User: The target is PTS sugar transporter subunit IIB.

Target sequence: MIKLVRLDYRLLHGQVVFAWTGYVGAQRIIIVDDEAASDELKKTALSLSKPVGVRLNIFSLETTLAKMPKVETLNENIMMIFGNTKTLRAFCEAYPKIKEINYGAQANREGTKQYASSIFLTESEVEDTHCLFNMGIKLNVQQTPSHKSETLAL

Starting minibinder: SKDEKLEEILEQFREFQKEYFQSFVDKNGLDEEEREEYEKMFAKENEEQFYEFLKKNGGKITAEMLERLIELLRYFIFFQ

Structures and outcomes here are computed rather than measured, with each effect inferred by comparing modelled interfaces.

What does p.Phe24Leu do in the binder?

Reply: Computed binding stays about level. Phe24, in helix 1, rests against target Phe18, and the smaller leucine keeps that hydrophobic contact, so a ring seems unnecessary. Binder Tyr20 leaves target Phe18 while Asn28 and Tyr38 reach it. The starting design remains the template, the design that new swaps build on.

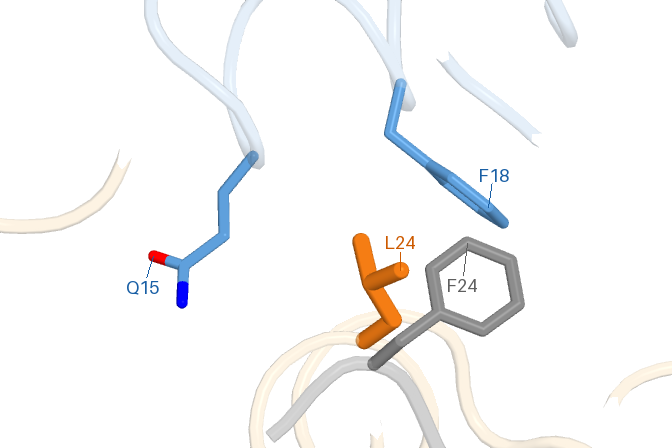
The p.Phe24Leu swap beside target Gln15 and Phe18, with the old side chain gray, the new one orange and target residues blue. Here and below, any dashes link polar atoms that lie close in one sampled model; the description keeps to bonds found in a majority of the models.

User: What about p.Met65Tyr + p.Arg68Ile + p.Leu72Asp?

Reply: This variant is far less likely to bind, by the model, and has no reliable pose. In the template's helix 3, Met65 grazes target Leu41, Arg68 lies against it, and Leu72 covers target Leu41 and Ala45. Putting aspartate's charge on that greasy patch is a plausible cause, though the three swaps cannot be separated.

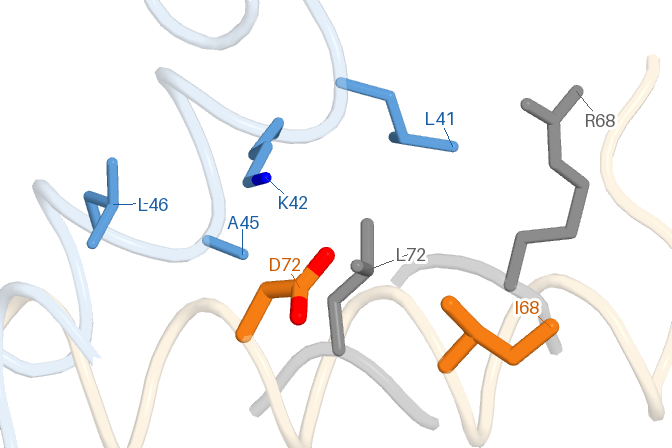
The p.Leu72Asp and p.Arg68Ile swaps near target Leu41, Lys42, Ala45 and Leu46, with the variant overlaid on the earlier pose.

User: And p.Tyr20Phe + p.Lys27Glu?

Reply: That is a predicted loss, with the binder's placement uncertain. In helix 1, Tyr20 touches target Phe18 and hydrogen-bonds to the backbone of target Ser49, while Lys27 meets target Gln15. Phenylalanine lacks the hydroxyl for that bond and glutamate reverses a charge, so either could contribute.

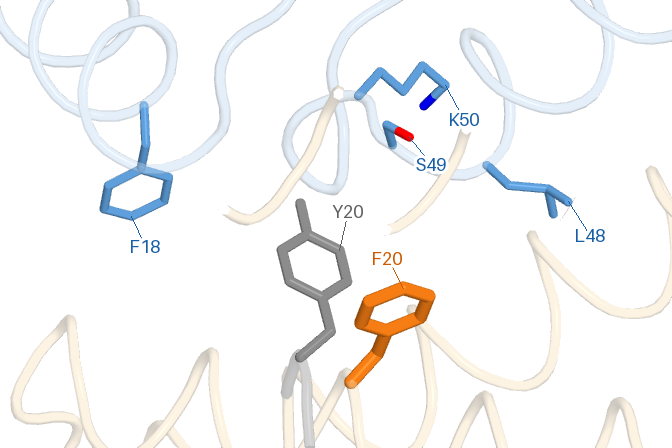
The p.Tyr20Phe swap with target Phe18, Leu48, Ser49 and Lys50.

User: How does p.Phe24Leu + p.Gln49Thr + p.Ile77Leu fare?

Reply: Computed binding goes up, and this becomes the template. Thr49 in helix 2 keeps glutamine's contacts with target Ser47 and Leu48, Leu77 in helix 3 stays against target Ser49, and Leu24 only brushes target Gln15 and Phe18. Binder Asn28 and Tyr38 replace Tyr20 on target Phe18, Gln80 gains a backbone hydrogen bond to target Arg10, and Ser23 loses its bond to target Gln15. Since p.Phe24Leu alone was neutral, the gain probably involves one or both other swaps.

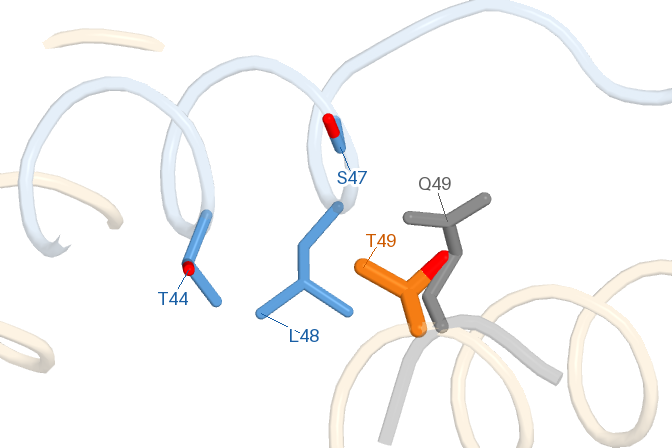
The p.Gln49Thr swap with target Thr44, Ser47 and Leu48.

User: What happens with p.Glu45Pro + p.Phe53Ala?

Reply: The predicted loss is large, and no dependable pose emerges. Glu45 in helix 2 forms a salt bridge with target Lys50, leans on target Val52 and hydrogen-bonds to the backbone of target Gly53. Phe53, further along, covers target Leu41 and Thr44. Proline removes the charge and tends to break helices, while alanine gives up the ring, so both may hurt.

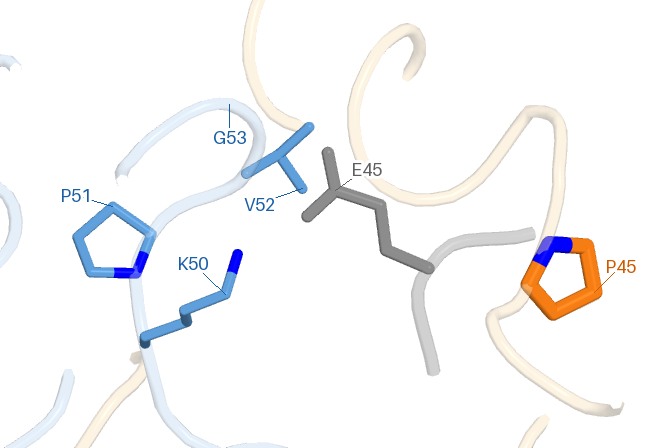
The p.Glu45Pro swap near target Lys50, Pro51, Val52 and Gly53, with the variant superimposed on the earlier pose.

User: And p.Phe53Glu by itself?

Reply: The model makes it less likely to bind and cannot place it confidently. A charged side chain replaces the ring lying on target Leu41 and Thr44, which suggests that this patch needs hydrophobic cover.

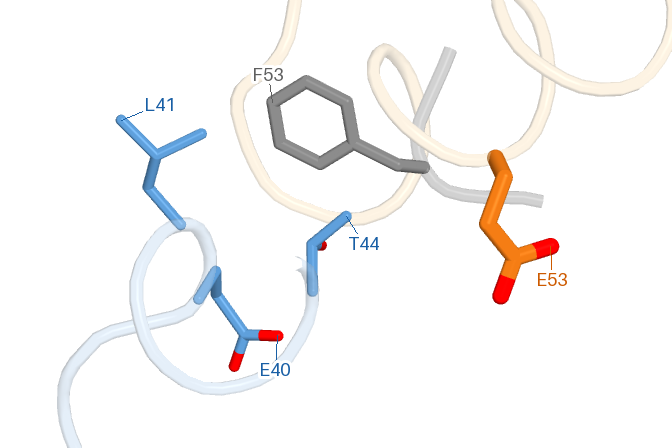
The p.Phe53Glu swap with target Glu40, Leu41 and Thr44.

User: What comes of p.Lys27Asp + p.Glu45Leu?

Reply: Computed binding falls sharply, leaving no trustworthy pose. Leucine cannot reproduce Glu45's salt bridge to target Lys50 or its hydrogen bond to target Gly53. Aspartate is shorter than the lysine that reaches target Gln15, and it suits helices less well. Their shares of the loss are unknown.

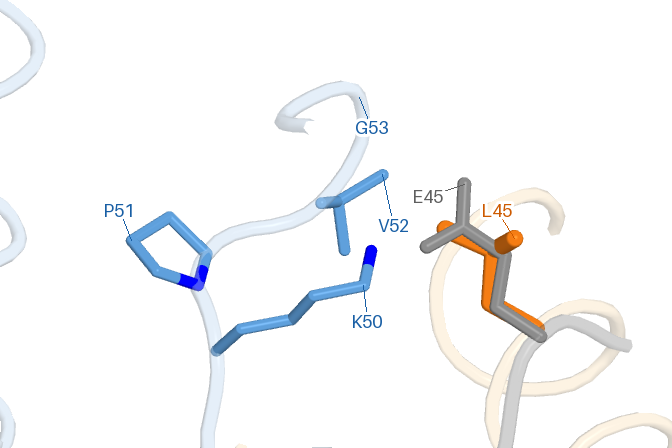
The p.Glu45Leu swap with target Lys50, Pro51, Val52 and Gly53.

User: How about p.Tyr20Asp + p.Tyr75Asp + p.Gln80Glu?

Reply: This gives a large predicted loss, with the pose unresolved. In the template, Tyr20 skims target Gly14 and Ser49, Tyr75 in helix 3 lies against target Arg10, and the terminal Gln80 makes a backbone hydrogen bond to that arginine. Acids might seem good partners for it, but losing two rings may cost more than any attraction returns.

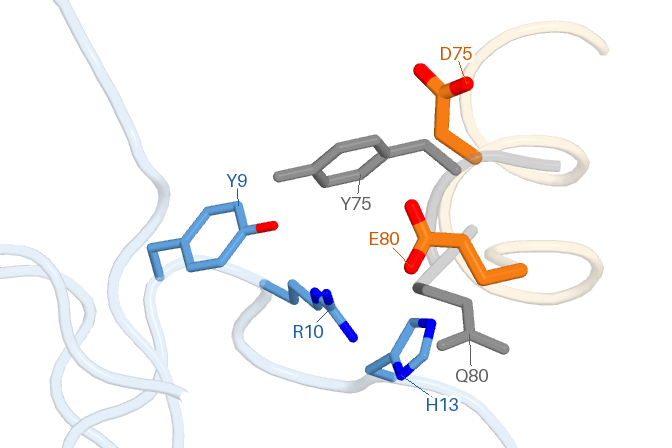
The p.Gln80Glu and p.Tyr75Asp swaps with target Tyr9, Arg10 and His13.

User: What does p.Asn28Thr do?

Reply: By the model, binding is about as likely as before. Asn28 in helix 1 sits against target Phe18, and threonine, another small polar residue, does the same. The template keeps asparagine.

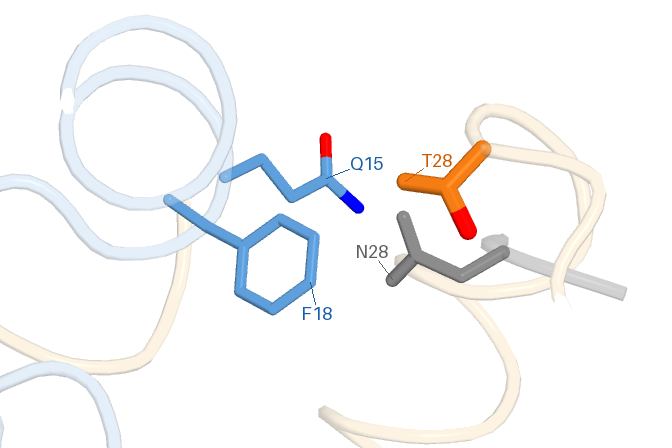
The p.Asn28Thr swap with target Gln15 and Phe18.

User: And p.Phe13Ile + p.Arg68Glu?

Reply: Computed binding hardly moves, so neither is adopted. In helix 1, Ile13 loses phenylalanine's contact with target Leu48. Glu68 still touches target Leu41 but gives up the salt bridge that arginine makes to target Asp39 in this template. Binder Tyr20 gains contact with target Gly14, and Ser23 regains its bond to target Gln15. The lost contacts may be minor, or offset by these gains.

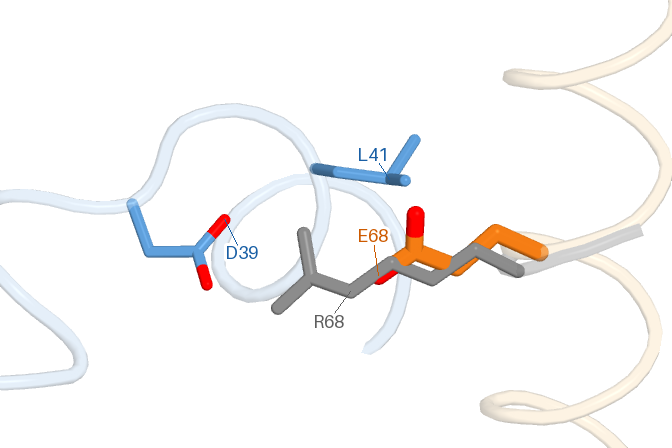
The p.Arg68Glu swap with target Asp39 and Leu41.

User: What is the effect of p.Glu45Tyr?

Reply: It is a predicted loss. Tyrosine lies against target Lys50 and hydrogen-bonds to the backbone of target Ser47, but the salt bridge and the contacts with target Val52 and Gly53 disappear. Binder Thr49 also leaves target Ser47. The new interactions apparently fall short of glutamate's.

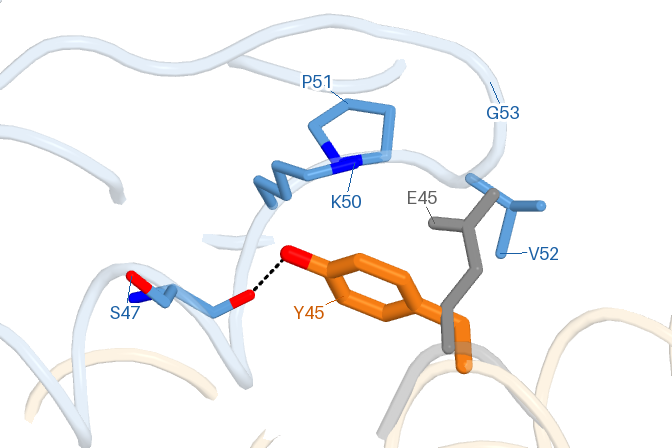
The p.Glu45Tyr swap with target Ser47, Lys50, Pro51, Val52 and Gly53.

User: And p.Glu45Arg?

Reply: Computed binding goes down. Arginine touches target Leu48 and Lys50 and hydrogen-bonds to their backbones, but it puts a positive charge beside that lysine. Since neutral tyrosine also loses, repulsion is probably only part of the story: both give up glutamate's salt bridge and its hold on the target loop.

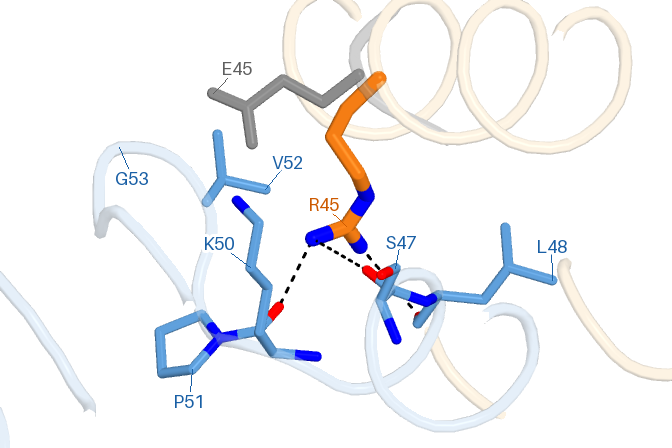
The p.Glu45Arg swap with target Ser47, Leu48, Lys50, Pro51, Val52 and Gly53.

User: How does p.Leu73Val turn out?

Reply: It is more likely to bind, by the model, and becomes the template. Valine in helix 3 touches target Ala45 and Leu48, just as leucine does. Elsewhere, binder Tyr38 leaves target Phe18, Gln80 loses its bond to target Arg10, and Lys56 nears the like-charged target Lys43. These contacts do not explain the gain, though a smaller hydrophobic residue may fit more comfortably.

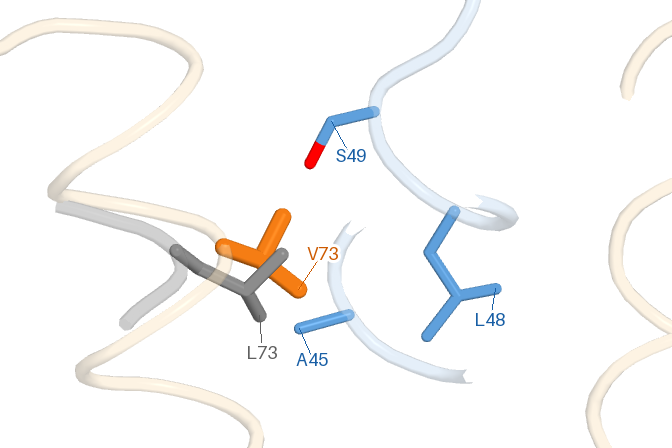
The p.Leu73Val swap with target Ala45, Leu48 and Ser49.

User: What about p.Lys27Glu + p.Met41Glu?

Reply: The predicted gain is large, and both enter the template. Glu27 keeps lysine's contact with target Gln15, and Glu41 in helix 2 keeps methionine's with target Val52. Around them, binder Leu30 and Tyr38 settle onto target Phe18, Tyr20 reaches target Gly14, and Lys56 moves away from target Lys43, although Phe13 leaves target Leu48. The benefit may lie in this resettling, and neither swap can be credited alone. Because p.Lys27Glu also featured in a loss alongside p.Tyr20Phe, its context seems to matter.

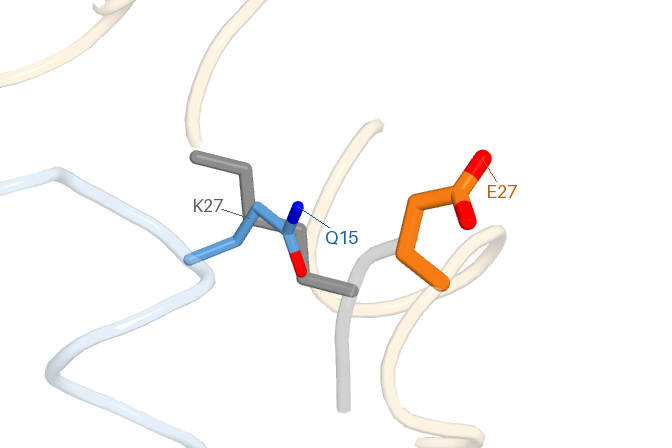
The p.Lys27Glu swap beside target Gln15, with the old binder overlaid on the new pose.

User: And p.Tyr38Phe + p.Phe50Met + p.Phe79Tyr?

Reply: Computed binding drops. Tyr38 in helix 2 touches target Phe18 and Val52 and hydrogen-bonds to the latter's backbone, whereas phenylalanine keeps only the packing on that valine. Met50 sits more firmly on target Leu48 than Phe50 does, but Tyr79, in the tail, loosens the contact with target Arg10. Binder Asn28 and Leu30 also leave target Phe18. The missing hydroxyl and the uncovered target ring are plausible causes, though no swap is isolated.

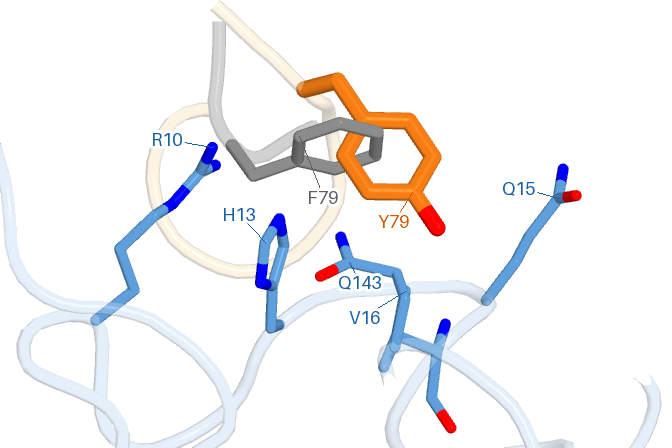
The p.Phe79Tyr swap with target Arg10, His13, Gln15, Val16 and Gln143.

User: What does p.Leu30Phe do?

Reply: The variant is less likely to bind, by the model. This loop position after helix 1 touches target Phe18 with either side chain, but binder Asn46 loses its hydrogen bond to the backbone of target Leu48. The bulkier ring may nudge the binder out of position.

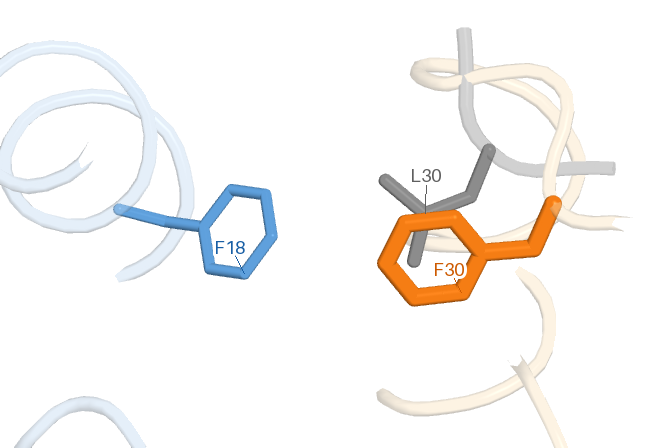
The p.Leu30Phe swap beside target Phe18.

User: How about p.Asn28Leu + p.Glu45Leu?

Reply: Computed binding goes down steeply. In this template, Asn28 hydrogen-bonds to both the side chain and backbone of target Gln15 and touches target Phe18, while Leu28 makes no stable contact. Leu45 rests on target Lys50 and Val52 without the salt bridge or the bond to target Gly53. Binder Tyr38 also loses its hydrogen bond to target Val52. Both swaps trade polar links for nonpolar bulk, which probably explains the fall.

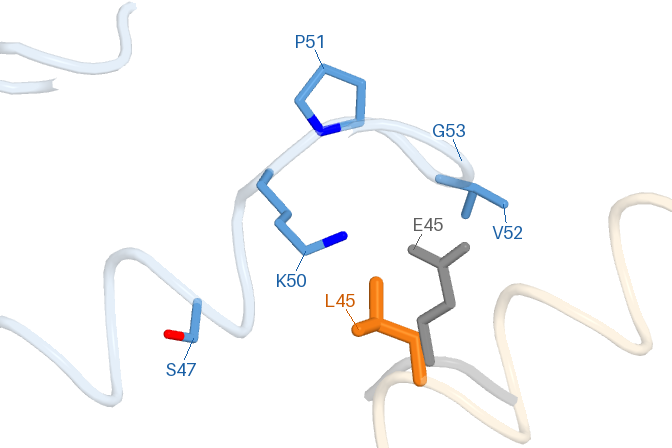
The p.Glu45Leu swap with target Ser47, Lys50, Pro51, Val52 and Gly53.

User: And p.Phe79Gly?

Reply: This is a predicted gain, and the swap is kept. Phe79 lies against target Arg10, whereas glycine only grazes target Arg10 and His13. Binder Leu77, however, gains a backbone-to-backbone hydrogen bond with target Gly14. Removing the ring and adding flexibility may let the end of helix 3 sit closer.

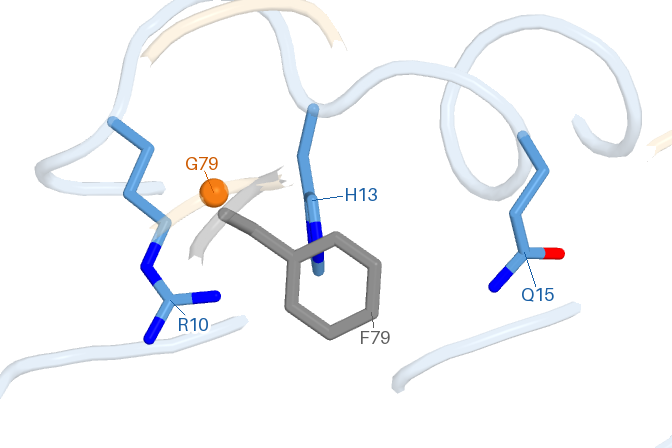
The p.Phe79Gly swap with target Arg10, His13 and Gln15.

User: Which design comes out best overall, and what does this target want?

Reply: The best carries p.Phe24Leu + p.Lys27Glu + p.Met41Glu + p.Gln49Thr + p.Leu73Val + p.Ile77Leu + p.Phe79Gly. By the model, it is far more likely to bind than the start, and its interface is confidently predicted.

Final sequence: SKDEKLEEILEQFREFQKEYFQSLVDENGLDEEEREEYEKEFAKENEETFYEFLKKNGGKITAEMLERLIELVRYFLFGQ

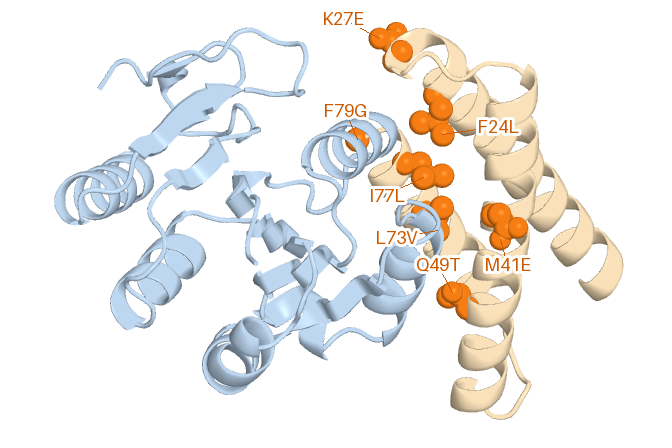
The final complex, with the target pale blue, the binder pale orange and side chains that differ from the start as orange spheres.

The predictions favor hydrophobic cover for the target helix bearing Leu41, Thr44, Ala45 and Leu48, supplied by binder Phe53, Leu69, Leu72, Val73 and Phe76, with valine preferred to leucine at 73. Beside this patch, they favor binder Glu45, which pairs with target Lys50 and bonds to the backbone of target Gly53. Every variant replacing it fares worse.

Target Phe18 is cradled by binder Leu24, Asn28, Leu30 and Tyr38. The model favors leucine over phenylalanine at 30 and, less certainly, a small polar residue at 28 and tyrosine's hydroxyl at 38. Binder Glu27 and Glu41 are favored as a pair. A flexible Gly79 suits the tail, where the backbones of binder residues 76 to 78 bond to target His13 and Gly14.

The predictions argue against acids on the hydrophobic patch, at binder position 53 and probably 72, against neutral or positive replacements for Glu45, and against extra bulk at 30 or 73.